Side-chain swaps in a minibinder against a Cohnella DUF309 domain-containing protein

The binder covers a mostly helical surface of its target, a DUF309 domain-containing protein from Cohnella. This surface combines a patch of aromatic and aliphatic side chains with a helix whose valines and alanines lie among arginines and lysines. The binder has 67 residues and three helices. All structures and binding effects described here are computed, and none is measured.

Target sequence: MIAFNYPNEYIHYLAEYNGSRDYFECHEIMEEYWKENPDSELKTCWLVLIRIPVCLYHARRGNWAGAIKLMGKAVVEAEPDLFDKLGLDGKQLVKNLNQVLLDWKKSNVTYEDIELTITDPELLEAAKRRCQQLGYTWRINGLEAGDSIIHRHLTRDRSDVVLARAESAKRKALSREIPSKHNHP

Starting binder sequence: MSVVEEFREKQGEIVRNKDDPDEMRKAMEELFEEFLDLAEETGQLTEEIVEEMINLVKEFLFMVNYL

This is the structural model for those sequences.
């Protein structure tokens, strides 16, 4: 393992991932870092680390079709040797992602946490310390996350056209709840 | 089955049957319009139902944006 100076954003990501289980926050932290570091040798790893919590977010909400589609992308993109450079067990991670994808395609699927096995003890200690500083218990079960975390996506505006149409429909619904003014002759 | 539950089921069909994010977004826009009409026709067009459908659209877009 190279003594890599892990970005504070990556340590924060791991603290949220293993602590709060706030997968929406995980994706925001890593996406911001990924955008700001376009020349990183590890760019594909950052992208996979964005996709994994997005997969889990959807799986936890029961959106299995979305979770499966996203996981399919993550599996194709994951390169184990690059994750080794990030202080993770890259071979185990790829194996876990492949198994998760197979399991999610079965009937009667249920949510389970995905382990990111941290092999560098300095990284593990840094992530645990950040988790403690943030007030989280390390490795809570993802199903124990509160409703505000599970529904965190509600503050993002990604589709102004659909949202504008939805706002018009909401105004129409309010109008409908007011009694109709006139009958036909 | 409620109009919201049927809407969510149809969103899943879009995800399973399409690979192109732009086609998914277009299909979602069309589905949303269809289901607003359905909610109105069946007397289910309320502020609460519209908000639930909007929340499901936001969830869908959160997924599509990361494909």
């Amino acid at each position: 393992m190279i003594a890599f100076n892990y970005p504070n954003e990556y340590i924060h990501y791991l603290a949220e991932y293993n602590g709060s289980r706030d997968y929406f926050e995980c994706h925001e932290i890593m996406e911001e870092y990924w955008k700001e570091n376009p020349d990183s040798e590890l760019k594909t790893c950052w992208l996979v680390l964005i996709r994994i919590p997005v997969c889990l977010y959807h799986a936890r909400r029961g959106n299995w079709a979305g979770a499966i589609k996203l996981m399919g992308k993550a599996v194709v993109e994951a390169e184990p040797d690059l994750f080794d450079k990030l202080g993770l067990d890259g071979k185990q991670l790829v194996k876990n992602l492949n198994q998760v994808l197979l399991d999610w395609k079965k009937s009667n699927v249920t949510y389970e946490d995905i382990e990111l096995t941290i092999t560098d003890p300095e990284l593990l200690e840094a992530a645990k310390r950040r988790c403690q500083q943030l007030g989280y218990t390390w490795r809570i079960n993802g199903l124990e996350a509160g409703d505000s975390i599970i529904h965190r996506h509600l503050t993002r505006d990604r589709s102004d056209v659909v949202l504008a149409r939805a706002e018009s429909a909401k105004r129409k619904a309010l109008s409908r709840e007011i009694p109709s003014k006139h009958n036909h002759p | 089955m409620s109009v919201v539950e049927e809407f969510r089921e149809k969103q899943g069909e879009i995800v399973r049957n399409k690979d192109d994010p732009d086609e998914m977004r277009k299909a979602m826009e069309e589905l949303f319009e269809e289901f607003l009409d359905l909610a109105e026709e069946t007397g289910q067009l309320t502020e609460e139902i519209v908000e639930e459908m909007i929340n499901l659209v936001k969830e869908f877009l959160f997924m599509v944006n990361y494909l």

The binder's first helix meets target R61, A65 and K69, and its second follows the target helix from V162 to R176. Its third places F62 against target F24, H27, V54 and Y57, with Y66 nearby. The starting design serves as the current lead, and every swap is in the binder.

Trial 1 combines T46P and E59L. Of the two designs, the current lead is predicted to be the better binder. Loop position 46 has little target contact with either residue. Binder E59 forms a salt bridge with target R61 and touches H153, whereas leucine rests against target Y57. The missing charge pair may explain the loss, although the proline could contribute. Both swaps are dropped.

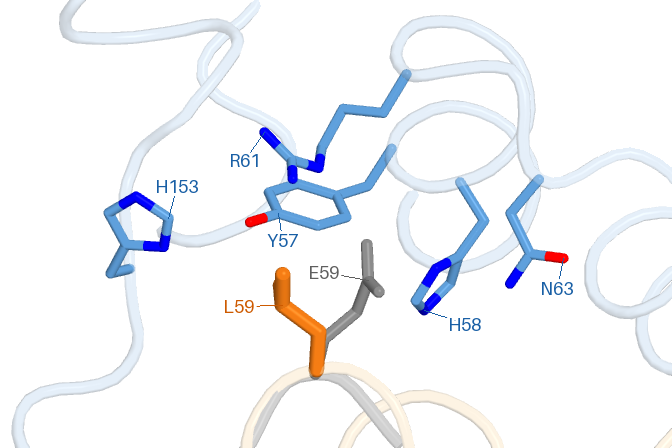
E59L among target Y57, H58, R61, N63 and H153, with the old side chain gray, the new one orange and target residues blue. Each close-up shows one of several predicted models, with close polar atoms joined by dashes; the text follows the consensus of the predictions, so the two can differ.

Trial 2 tests F62Y, and predicted binding stays about level. Tyrosine keeps the phenylalanine's contacts with target F24, H27, V54 and Y57, reaches H58 and H153, and hydrogen-bonds to H27. The site appears to accept a hydroxyl without rewarding it, and F62 stays.

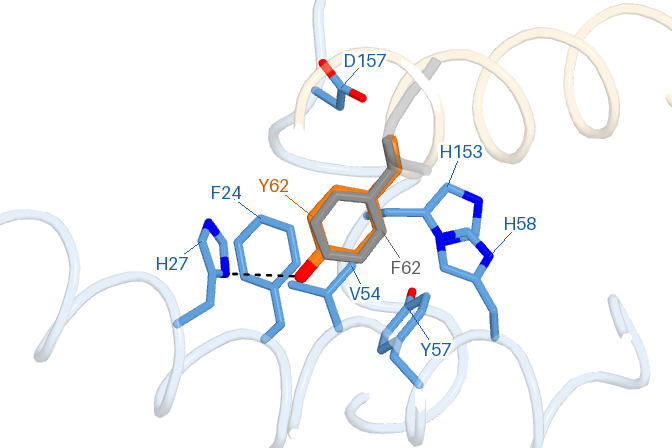
F62Y with target F24, H27, V54, Y57, H58 and H153.

In trial 3, with R25N and E29L, the binder ends up binding better in the prediction. Position 25, on the second helix, has no lasting target contact before or after. At 29, glutamate touches target V162, while leucine lies against both V162 and R165. A nonpolar side chain plausibly suits the valine and the arginine's hydrocarbon stem, though neither swap is tested alone. Both enter the current lead.

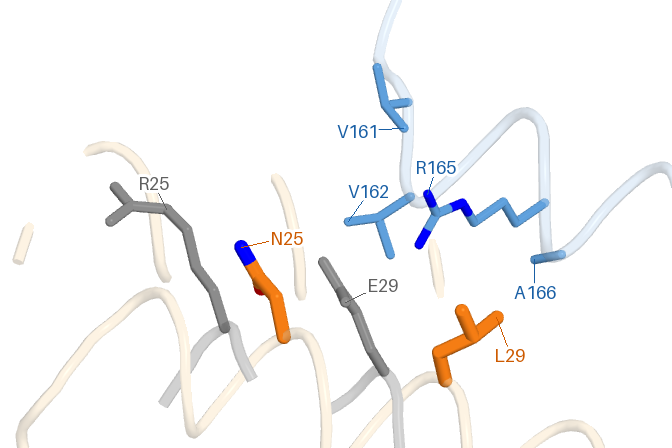
E29L and R25N, with target V161, V162, R165 and A166.

Trial 4 introduces R8L, for which the model expects binding to fall sharply. Binder R8, on the first helix, touches target N63 and sits near the like charge of target R61. Leucine removes that possible repulsion but makes no stable contact. The arginine's reach or polarity seems to outweigh the charge penalty, and it stays.

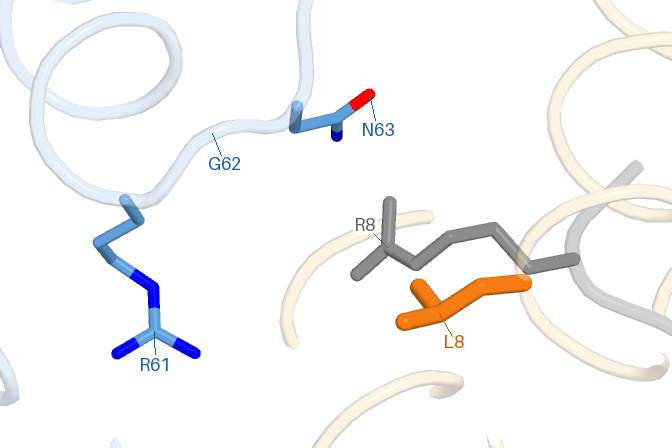
R8L with target R61, G62 and N63.

Trial 5 pairs R8H with G12I, and the current lead is predicted to bind far better than the variant. Histidine only grazes target N63, and position 12 only grazes target A65 with either residue. Binder V15 also loses its side-chain packing with target K69. This fits a need for length at 8, but the isoleucine may share responsibility. Neither is kept.

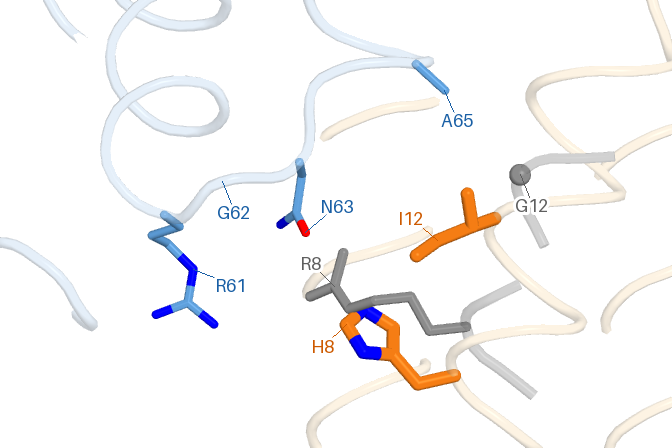
R8H and G12I with target R61, N63 and A65.

In trial 6, given E59Q and L61R, predicted binding drops steeply. Glutamine hydrogen-bonds to target R61 but gives up the salt bridge and the contacts with target H58, N63 and H153. The new binder arginine leaves target V162, which the leucine touches, and pairs with target D160. That salt bridge apparently fails to offset the losses, and both swaps are discarded.

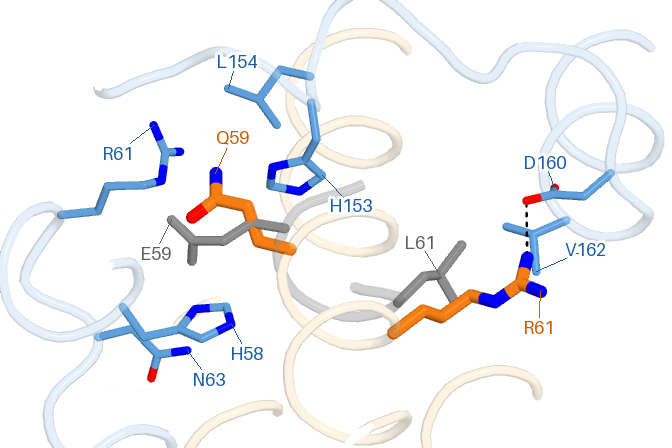
E59Q and L61R with target H58, R61, N63, H153, D160 and V162.

Trial 7 makes V50L and E59A, leaving the binder with much worse predicted binding. Leucine at 50 keeps the contact with target K170 and adds A166. Alanine at 59 is too short for the glutamate's bonds to target R61 and N63, a likely cost. The binder also shifts on the target, which further blurs attribution. The current lead stands.

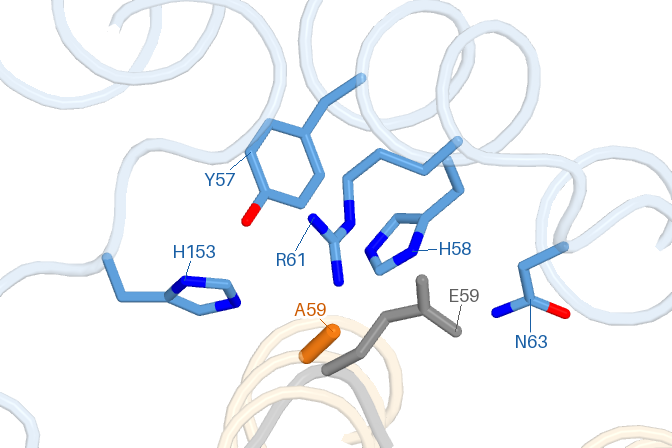
E59A with target Y57, H58, R61, N63 and H153.

For trial 8, K58W with Y66R, the model expects a large fall in binding. Tryptophan trades the lysine's contacts with target L154 and L163 for H153 and R156. Arginine at 66 keeps a hydrogen bond to target H27 and forms a salt bridge with E31, but loses the tyrosine's contact with target I50. A ring may fill this partly nonpolar site better, though either swap could be responsible. Both are dropped.

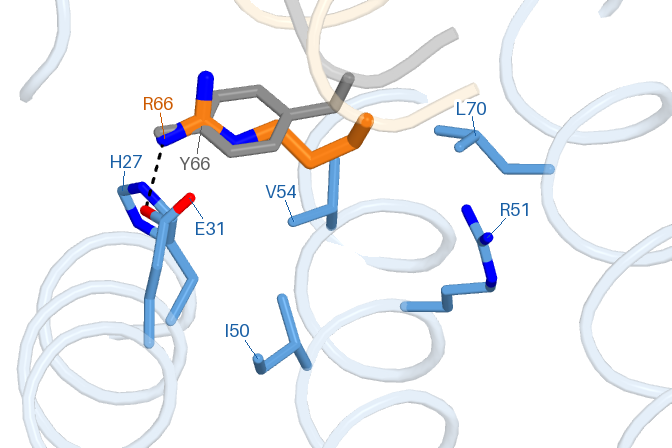
Y66R with target H27, E31, I50, R51 and V54.

Trial 9 tests F32S, and the current lead is by far the better predicted binder. Binder F32 covers target A166 and A169, whereas serine only brushes V162. Binder L36 also loses contact with target A173. Small alanines probably need a bulky partner to bury them, and F32 is retained.

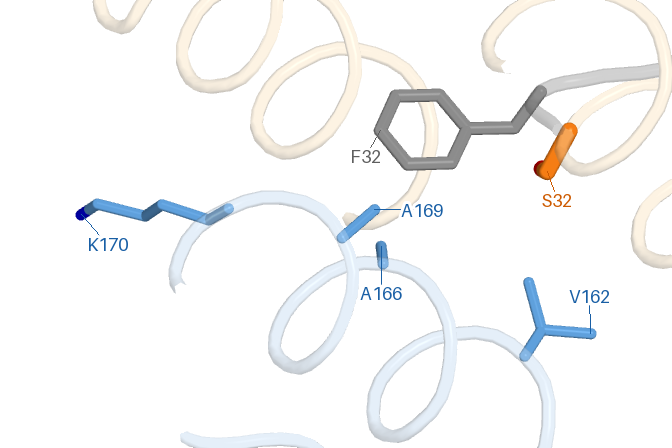
F32S with target V162, A166 and A169.

In trial 10, given E33D and E40D, predicted binding rises. In the current lead these glutamates make only slight contact with target A169 and R176, respectively. Binder D33 forms a salt bridge with target R165, and D40 with K172 and R176, as the binder settles into a shifted position. The shorter acids may fit this basic stretch better, although their separate effects are unknown. Both are carried forward.

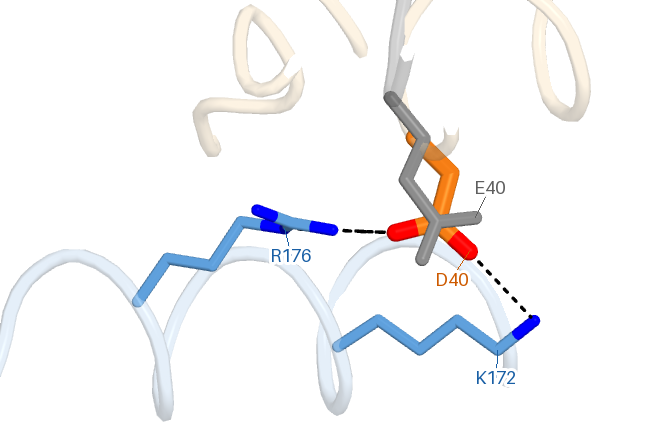
E40D with target K172 and R176, the old binder laid onto the new pose.

With D40G and N55Y in trial 11, the binder ends up binding far worse in the model. Glycine loses the salt bridges to target K172 and R176. Binder N55, on the third helix, hydrogen-bonds to target R61, H151 and H153; tyrosine keeps only a bond to the H151 backbone and leans against the other residues. Either loss of polar pairing could matter, and neither swap is kept.

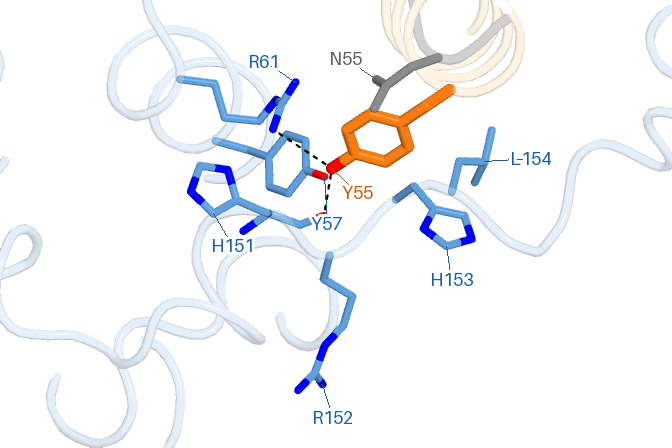
N55Y with target Y57, R61, H151, H153 and L154.

For L29F in trial 12, the model expects binding to rise. Since the shift, leucine touches just target V161, while phenylalanine spans V161, V162 and R165. The broader ring probably buries more of this surface. Elsewhere, binder E47 gains a salt bridge with target K170, and D40 loses its bridge to K172. This variant becomes the current lead.

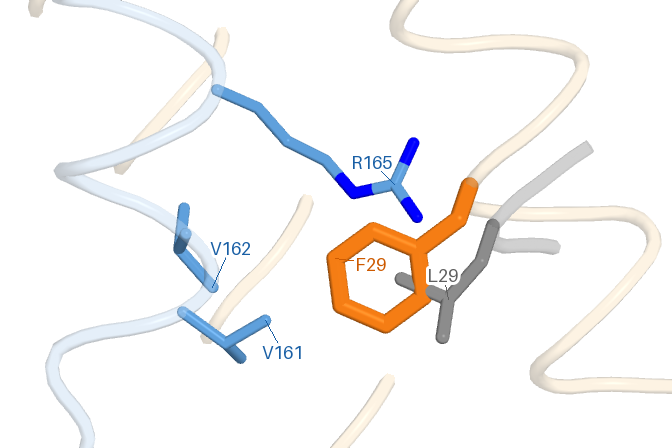
L29F with target V161, V162 and R165.

Trial 13 tests F62W, and the current lead is predicted to bind much better than the variant. Like tyrosine, tryptophan keeps the existing contacts, reaches target H58 and hydrogen-bonds to H27. However, binder N55 loses its hydrogen bonds to target R61, H151 and H153. The larger ring may disturb the seating of the third helix, and F62 remains.

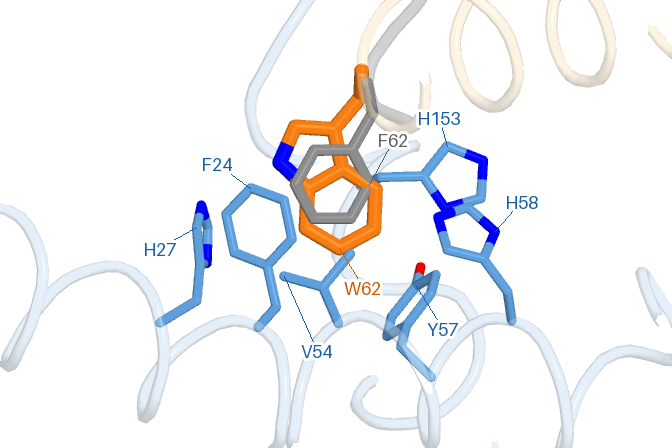
F62W with target F24, H27, V54, Y57, H58 and H153.

In trial 14, given F32Y and E59I, predicted binding drops sharply. Tyrosine preserves the contacts with target V162 and R165 and adds a hydrogen bond to the V162 backbone. Isoleucine forfeits the glutamate's bonds to target R61 and N63, and binder N55 loses its bonds to target R61 and H151. The weakened polar network is a plausible cause, and the pair is dropped.

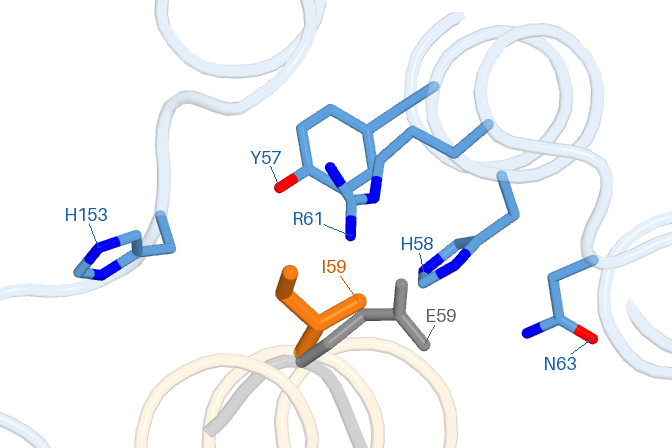
E59I with target Y57, H58, R61, N63 and H153.

With F32Y alone in trial 15, the binder is predicted to bind about as well as before. The ring again lies against target V162 and R165, and its hydrogen bond to the V162 backbone brings no clear benefit. This points to E59I as the source of the preceding loss. F32 stays.

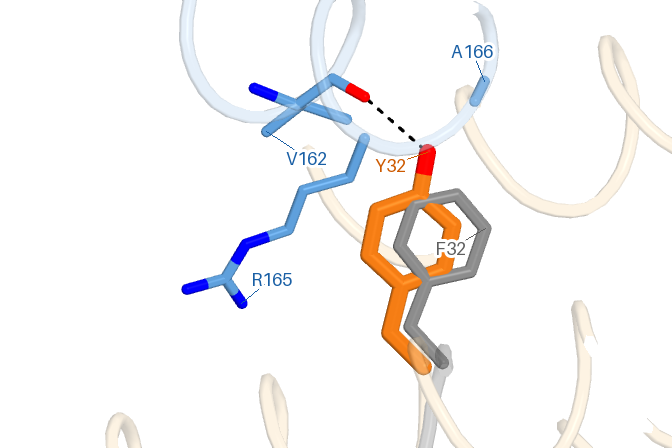
F32Y with target V162, R165 and A166.

For V57T and E59D in trial 16, the model expects binding to fall greatly. Threonine touches target V162, as valine does. Aspartate keeps the salt bridge with target R61 but loses H58, N63 and H153. Position 59 may therefore need length as well as charge, although the more polar threonine could also contribute. Neither swap is adopted.

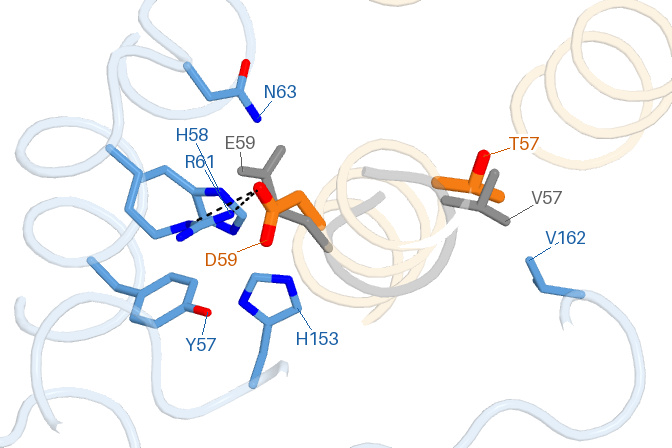
E59D and V57T with target H58, R61, N63, H153 and V162.

The best design is the one from trial 12, which differs from the start by R25N, E29F, E33D and E40D. It is predicted to bind far better than the starting design, and its interface is modelled with confidence.

Final binder sequence: MSVVEEFREKQGEIVRNKDDPDEMNKAMFELFDEFLDLADETGQLTEEIVEEMINLVKEFLFMVNYL

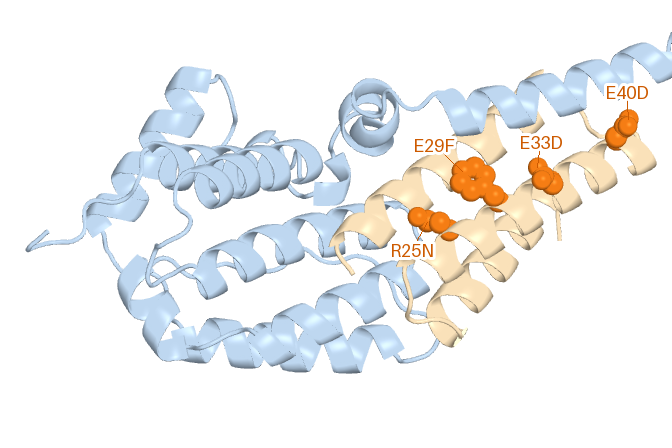
The final complex, with the target pale blue, the binder pale orange and the side chains that differ from the start as orange spheres.

Along the target helix from V161 to R176, the predictions favor aromatic rings at binder positions 29 and 32, covering target V161, V162 and R165. Tyrosine is tolerated at 32, whereas serine is strongly disfavored. Aspartates at 33 and 40, favored as a pair, meet target R165 and R176.

Around target R61, the predictions favor glutamate at binder 59, asparagine at 55 and the long arginine at 8. Every variant replacing E59 fares worse, although each carries a second swap, and the evidence for N55 also comes from a paired change. At the patch formed by target F24, H27, V54 and Y57, they favor phenylalanine or tyrosine at binder 62 and, less certainly, keeping tyrosine at 66. They argue against tryptophan at 62, shorter residues at 8, and trading the polar network around target R61 for added contacts elsewhere.